Side-chain changes in a minibinder against a DUF2218 domain-containing protein

The target is a DUF2218 domain-containing protein from Pseudomonadota.

Target sequence: MTEQTPTPQKGNWSVNATAIIATESARRYLGQFVSHFAHKLPAAREADNSQGEVSFATGLCTLDADAQKLSIIVNAGSVEDLTRLKDVVDRHLLRFAFREDLQINWR

Starting binder sequence: PDLEEVKRIFREYLGVDLSEDEARLFRKVFNSAGGDPEIIAENLEAILDAPPEEYRSLLKEYFADVSEEEVERVRELIEGLVRVLRAQ

Folding the sequences together gives this model.
């Protein structure tokens, strides 16, 4: 956060994973996720919480929400970094979802 | 935290003694957030902003009888805890 680094060009991340999570609270989770990281990392979201992104040092997390689901794509430069970013996403979403048991299955 | 630790927090910071059901509710909130004060506050604020039906649904998970007195009391407890957490 104290130093800006240009975001790598699209397609520079060699691996990715996607999760689709059925929930009626998708927009809330998207908003909370992006806002939580915005103090530390480059992050942006639409005002209606329909789309957002967080740029980690090791990859990119993009989120899409509608009334029925939260869709997440994580892109990274290695399988190791991908695994770490998936864990970051899992831990935070599970913490936001205190009223429901989210099932997060990455593919 | 465990139930006794939750009860201690409310006693020390808010001057109130929680019932067992109240302690179980707040334990869930604390433990679901991994003990992170910022996430605890964010989740509590989400409860305050929820439609009344969602709020009452949450209380029915923890209280056998959800009286209007308990609805109001739990809301006041949440508001108080948010103030403590946000004051840092």
């Amino acid at each position: 956060m104290t130093e800006q680094t240009p975001t790598p060009q699209k397609g520079n991340w060699s691996v990715n994973a996607t999760a689709i999570i059925a929930t009626e609270s998708a927009r809330r989770y998207l908003g909370q996720f992006v806002s939580h990281f915005a103090h530390k990392l480059p992050a942006a979201r639409e005002a209606d919480n329909s789309q957002g992104e967080v740029s980690f040092a090791t990859g990119l997390c993009t989120l899409d929400a509608d009334a029925q689901k939260l869709s997440i794509i994580v892109n990274a430069g290695s399988v190791e970094d991908l695994t770490r970013l998936k864990d970051v996403v899992d831990r935070h979403l599970l913490r936001f979802a205190f009223r429901e048991d989210l099932q997060i299955n990455w593919r | 935290p465990d139930l006794e630790e939750v009860k201690r927090i409310f006693r020390e910071y808010l001057g109130v003694d929680l019932s067992e059901d109240e302690a179980r509710l707040f334990r869930k909130v604390f433990n679901s957030a991994g003990g992170d004060p910022e996430i605890i506050a964010e989740n509590l604020e989400a409860i305050l902003d929820a439609p009344p039906e969602e709020y009452r649904s949450l209380l029915k998970e923890y209280f056998a009888d959800v009286s209007e007195e308990e609805v109001e009391r739990v809301r006041e407890l949440i508001e108080g805890l948010v103030r403590v957490l946000r004051a840092q």

All structures, and the effects of all sequence changes, are inferred from computational predictions rather than measured.

(1) The change E54→L, made in helix 4 of the starting binder, lowers predicted affinity. The glutamate forms a backbone hydrogen bond to target R99, whereas the leucine variant cannot be placed on the target with confidence. Leucine has the same backbone groups, so that bond alone does not explain the result, although a negative charge near the arginine may be useful. The starting design remains the running best.

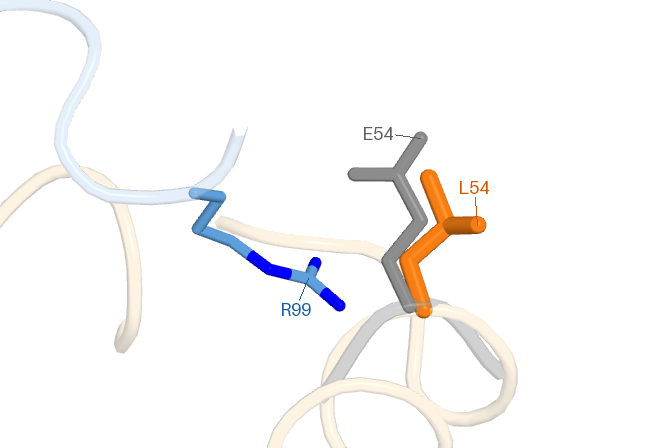
Binder E54→L is overlaid on the earlier design's pose near target R99, with the old side chain in gray, the new one in orange and the target in blue. Throughout, dashed lines are the polar contacts of just the one model drawn; the text follows the consensus of the predictions, so the two can differ.

(2) With E38→K in helix 3 of the binder, the modelled interaction gets stronger. The glutamate only grazes target H36 and H39, while the lysine lies against both histidines and donates a hydrogen bond to the backbone of H36. Its longer chain and terminal amine probably account for the gain, since a charged carboxylate cannot donate such a bond. This design becomes the running best.

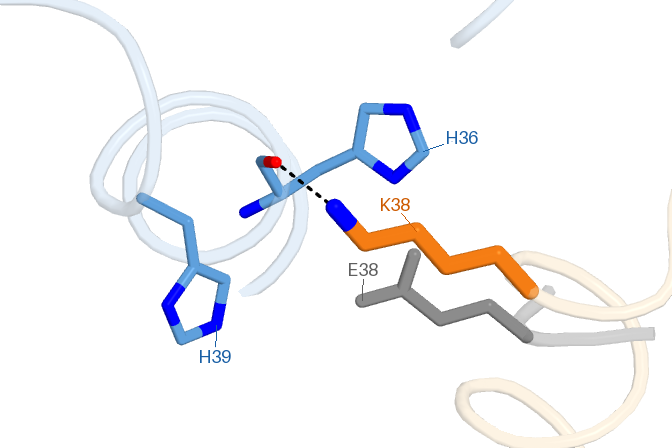
Binder E38→K is shown with target H36 and H39.

(3) Making I39→L and L58→F together gives a much lower predicted affinity. In the running best, binder I39 in helix 3 sits against target H36, R95 and F96, and binder L58 in helix 4 rests on target R99. The variant has no reliable bound arrangement. Both replacements remain hydrophobic, which suggests a problem of shape, but their effects cannot be separated here and neither is kept.

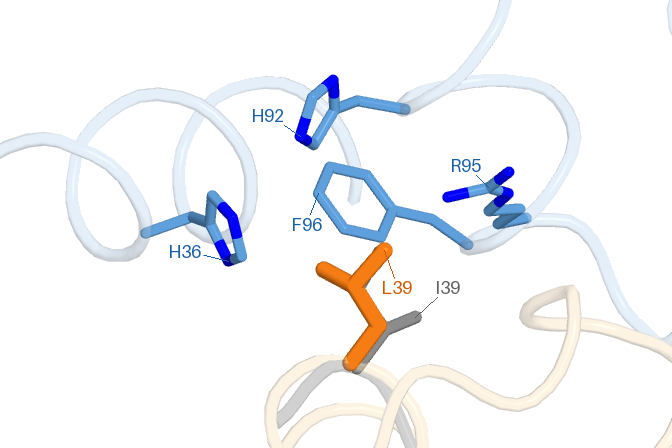
Binder I39→L is superimposed on the earlier design's pose among target H36, H92, R95 and F96.

(4) The pair D2→S and L81→A raises predicted affinity. Binder position 2 lies in the N-terminal loop and position 81 in helix 5, and neither makes a persistent contact with the target before or after the change. The contacts therefore do not explain the gain, and it cannot be assigned to either change alone. Both join K38 in the running best.

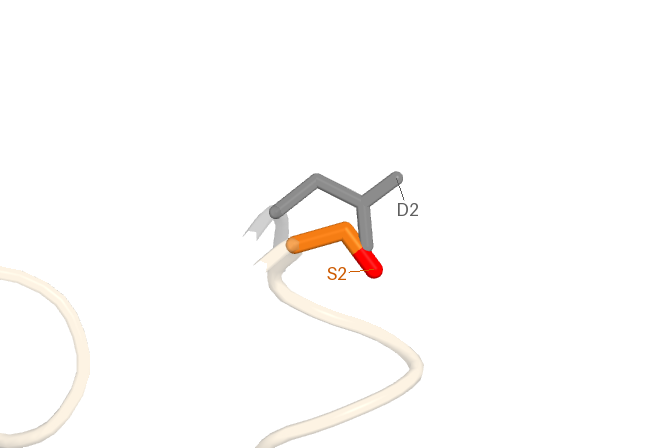
Binder D2→S is shown with no target residue close enough to draw.

(5) When L58→Y and E61→R are combined in binder helix 4, the modelled interaction gets far weaker. Both original residues engage target R99, the leucine through packing and the glutamate through a salt bridge, and without them the binder's placement is uncertain. An arginine at position 61 could repel R99, and a tyrosine at 58 could crowd it. Either or both may be responsible, and the pair is discarded.

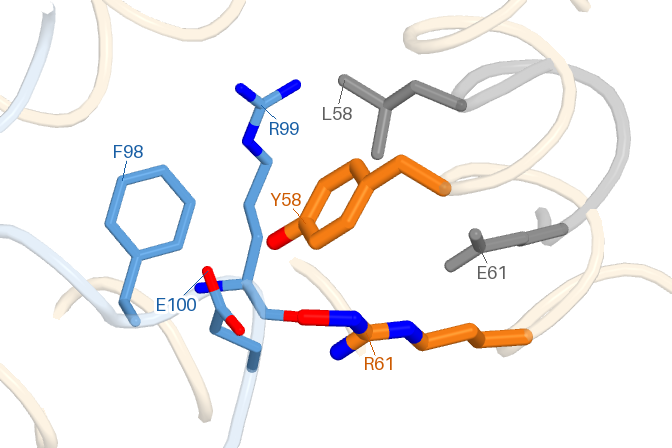
Binder L58→Y and E61→R appear with target F98, R99 and E100.

(6) Predicted affinity is much lower after S32→N in binder helix 2. The serine sits against the ring of target F98, but the asparagine variant yields no dependable complex. Both side chains are polar, so the larger amide may simply fit poorly where a compact hydroxyl is accommodated. The running best keeps S32.

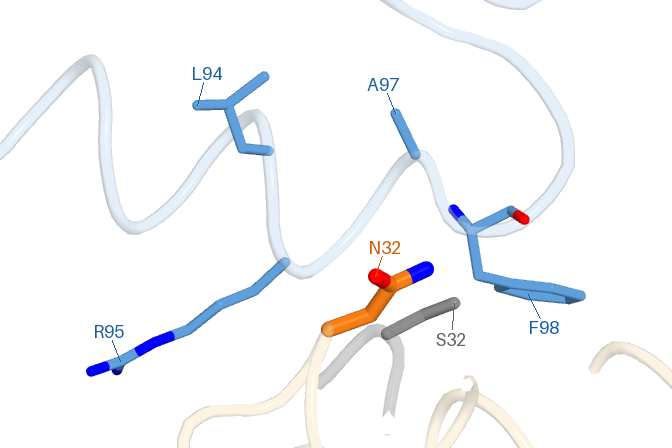
Binder S32→N is drawn beside target L94, R95, A97 and F98.

(7) The change A33→L, at the adjacent position of binder helix 2, greatly weakens the modelled interaction. Alanine makes only glancing contact with target R95, and with leucine the binding geometry is unresolved. A light contact need not mean that there is space to fill, and the methyl group may occupy a gap too narrow for a branched side chain. Alanine is retained.

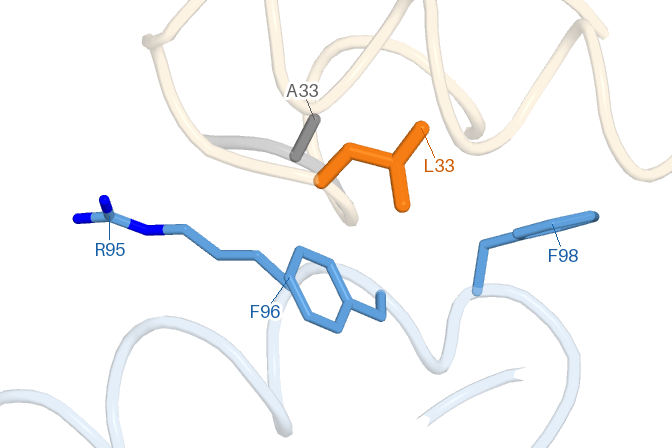
Binder A33→L is laid over the earlier design's pose, with target R95, F96 and F98.

(8) A design carrying E61→V has a far lower predicted affinity than the running best. Binder E61 forms a salt bridge with target R99, which a short, uncharged valine cannot reproduce, and no convincing complex emerges. Loss of the charge pair is the likely cause, perhaps compounded by the modest helix propensity of a β-branched residue. The change is dropped.

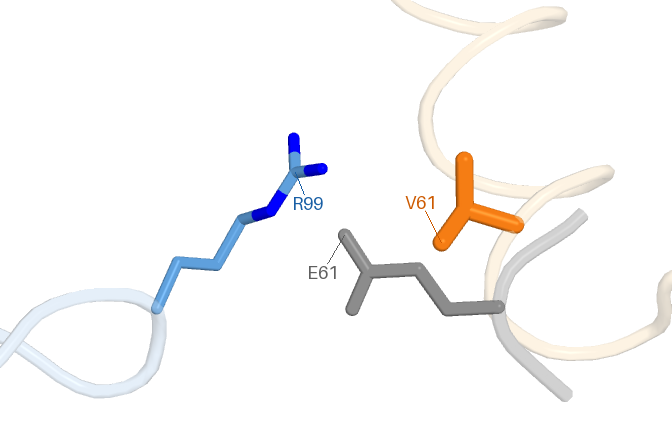
Binder E61→V is placed on the earlier design's pose next to target R99.

(9) With S32→A and E42→D together, the modelled interaction becomes much weaker. In the running best, binder S32 contacts target F98, while binder E42 in helix 3 lies against target Q32 and hydrogen-bonds to both Q32 and H36. The variant's position on the target is too uncertain for new contacts to be assigned. Alanine removes a hydroxyl and aspartate shortens the acid's reach by one methylene, and either could matter. Neither change is carried forward.

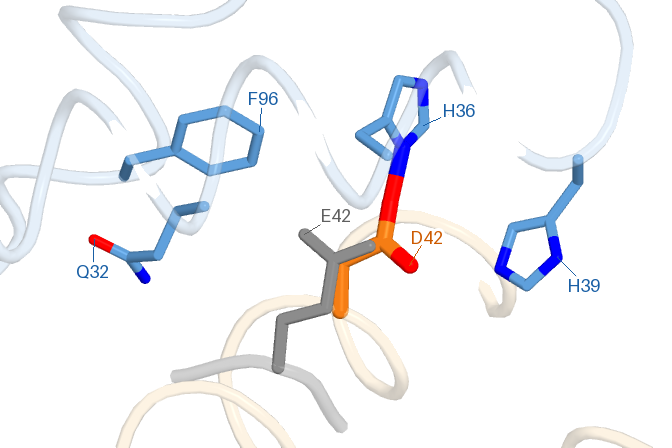
Binder E42→D is shown among target Q32, H36, H39 and F96.

(10) Introducing A33→Y lowers predicted affinity sharply. A large aromatic ring replaces the binder methyl group that brushes target R95, and the binder no longer has a well-defined placement. Leucine and tyrosine differ in shape and polarity yet fare alike, which points to limited room as their common difficulty. The running best is unchanged.

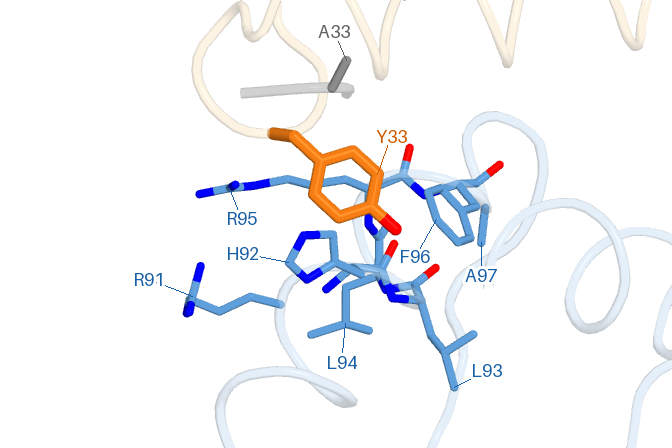
Binder A33→Y is overlaid on the earlier design's pose alongside the target segment from R91 to A97.

(11) After E61→Q, the modelled interaction is far weaker. Glutamine is close to glutamate in size and can still form hydrogen bonds, but it cannot make the salt bridge from binder position 61 to target R99, and the variant is not reliably positioned. Because glutamine also suits a helix, this comparison implicates the negative charge more directly than the valine design does. E61 stays.

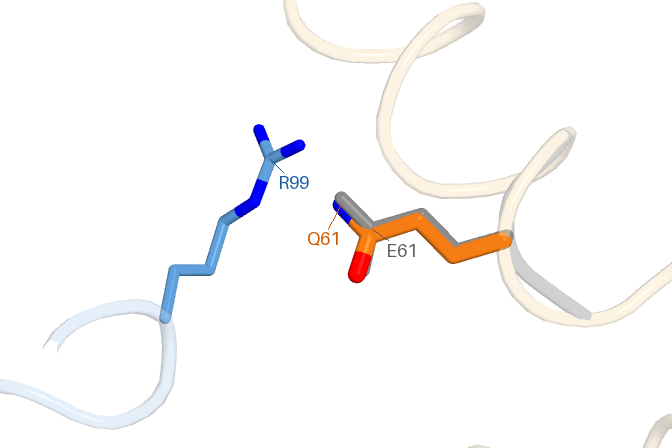
Binder E61→Q is superimposed on the earlier design's pose beside target R99.

(12) On its own, L58→F gives a much lower predicted affinity. The binder's leucine lies against target R99, whereas the phenylalanine variant provides no trustworthy contacts. A larger, rigid ring may fit badly beside the arginine, a reading consistent with the tyrosine in design 5. This change could also suffice to explain design 3, leaving the separate effect of I39→L unknown. The running best retains L58.

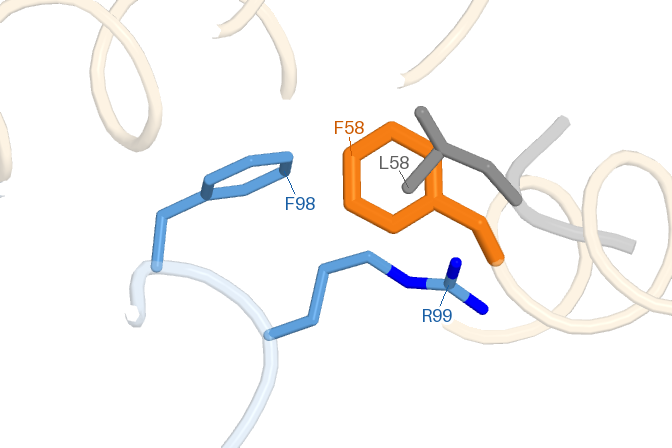
Binder L58→F is drawn with target F98 and R99.

(13) The change A50→Y, in the loop between binder helices 3 and 4, makes the modelled interaction stronger. Alanine has no lasting contact with the target, but tyrosine lies against target R28 and R99, and aromatic rings are generally good partners for arginine side chains. Elsewhere, binder E54 gains salt bridges to both arginines and binder V29 comes against target F98, while binder E42 loses its hydrogen bond and packing with target Q32. The benefit may thus reflect both the ring itself and an adjustment of the wider interface. This design becomes the running best.

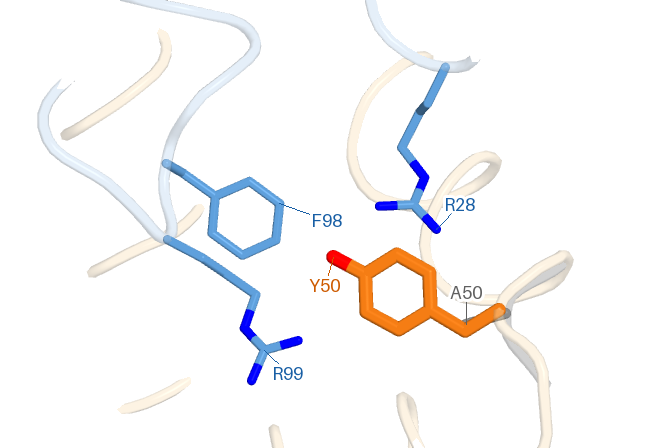
Binder A50→Y is shown with target R28, F98 and R99.

(14) Applied alone to the new running best, E42→D leaves predicted affinity far lower. The binder's glutamate rests against target H36 and hydrogen-bonds to it, whereas aspartate instead makes a backbone hydrogen bond to target Q32. Binder K38 also loses its bond to the backbone of target H36, although binder A46 gains contact with target R28. The shorter acid apparently cannot maintain the hold on the histidine, which may have contributed to design 9 as well. E42 is kept.

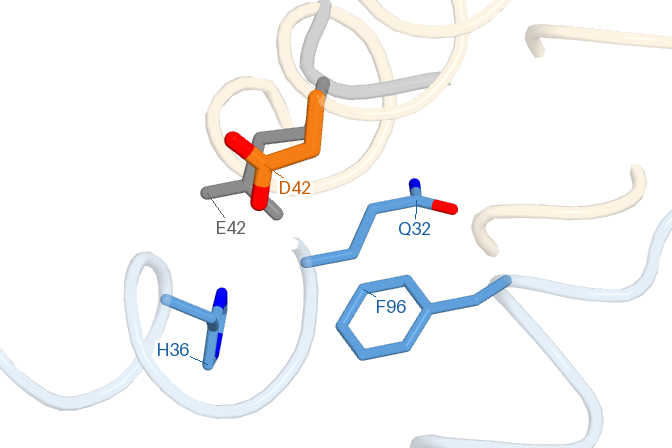
Binder E42→D appears beside target Q32, H36 and F96.

(15) Repeating E61→Q, now in the binder that carries Y50, makes the modelled interaction much weaker. The charge needed for the salt bridge to target R99 is removed, and the arrangement of the complex is once more in doubt. Although binder Y50 and E54 both engage this arginine in the running best, they do not appear to compensate for a neutral residue at 61. The change is not adopted.

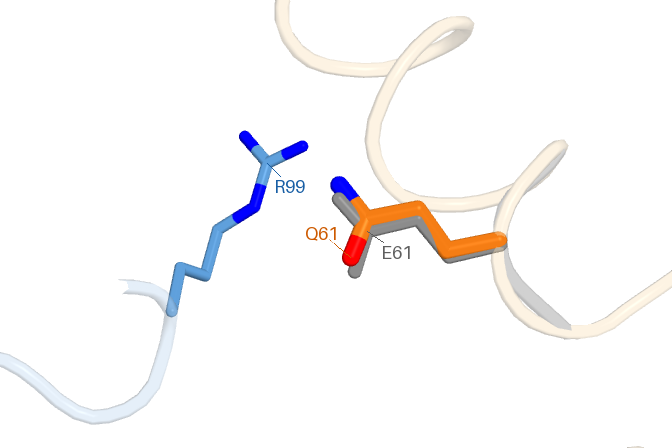
Binder E61→Q is laid over the earlier design's pose, with target R99 drawn.

(16) With K28→M in binder helix 2, predicted affinity falls steeply. The lysine lies against target F98, and the methionine variant has no clear binding mode. Methionine might be expected to pack well on an aromatic ring, so this contact does not explain the loss. The lysine's charge may matter in a less direct way, and K28 remains in the running best.

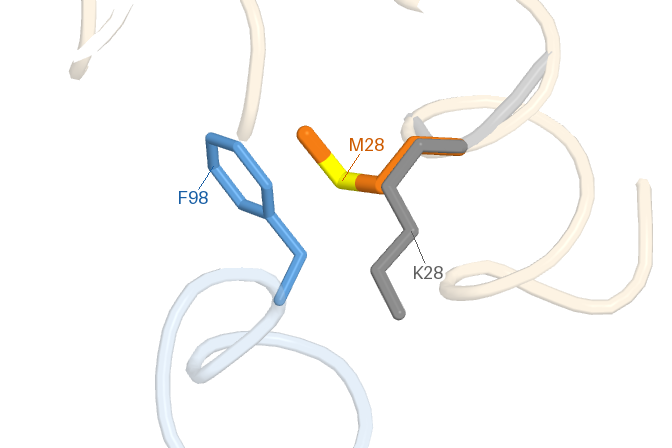
Binder K28→M is placed on the earlier design's pose near target F98.

(17) Combining V29→Y with P51→Y weakens the modelled interaction by a large margin. Binder V29 in helix 2 contacts target F98, and binder P51 in the loop just reaches target R28, but the double variant cannot be positioned with any certainty. Tyrosine may be too bulky at 29, or losing proline may loosen the loop that presents Y50. The design does not distinguish these possibilities, and neither change is kept.

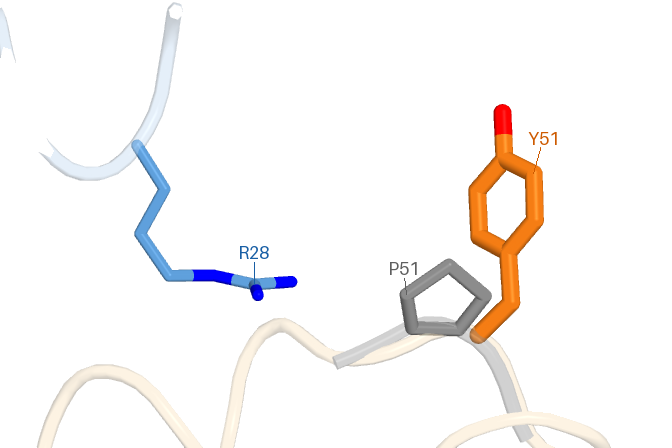
Binder P51→Y is overlaid on the earlier design's pose beside target R28.

The best design overall is design 13, which differs from the start by D2→S, E38→K, A50→Y and L81→A. Its predicted affinity is far higher than that of the starting binder, and its interface is modelled with confidence.

Final binder sequence: PSLEEVKRIFREYLGVDLSEDEARLFRKVFNSAGGDPKIIAENLEAILDYPPEEYRSLLKEYFADVSEEEVERVRELIEGAVRVLRAQ

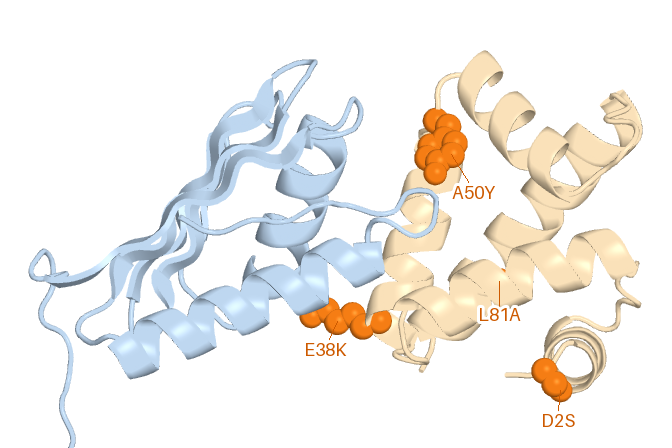
The whole final complex is shown with the target in pale blue, the binder in pale orange and the side chains that differ from the start as orange spheres.

Taken together, the predictions favor a binder that surrounds the target loop residues F98 and R99 while also holding the helical surface around target H36. Target R99 takes salt bridges from binder E54 and E61, a hydrogen bond from S57, and packing from Y50 and L58, with Y50 and E54 also engaging target R28. The preferred chemistry here is acidic at 54 and especially 61, aromatic at 50 and aliphatic at 58. Target F98 is bordered by binder K28, V29, S32, N43 and I47, where single changes support lysine over methionine at 28 and a compact serine over asparagine at 32.

At target H36, the predictions favor long, charged side chains, namely lysine at binder position 38 and glutamate at 42. Binder I39 supplies hydrophobic contact with target H36, R95 and F96, and binder N43 hydrogen-bonds to target Q32 and the backbone of R95, although neither is varied alone. For higher predicted affinity, a binder should avoid losing the charge at 28, 54 or 61, shortening the acid at 42, enlarging the small residues at 32 and 33, or placing an aromatic ring at 58.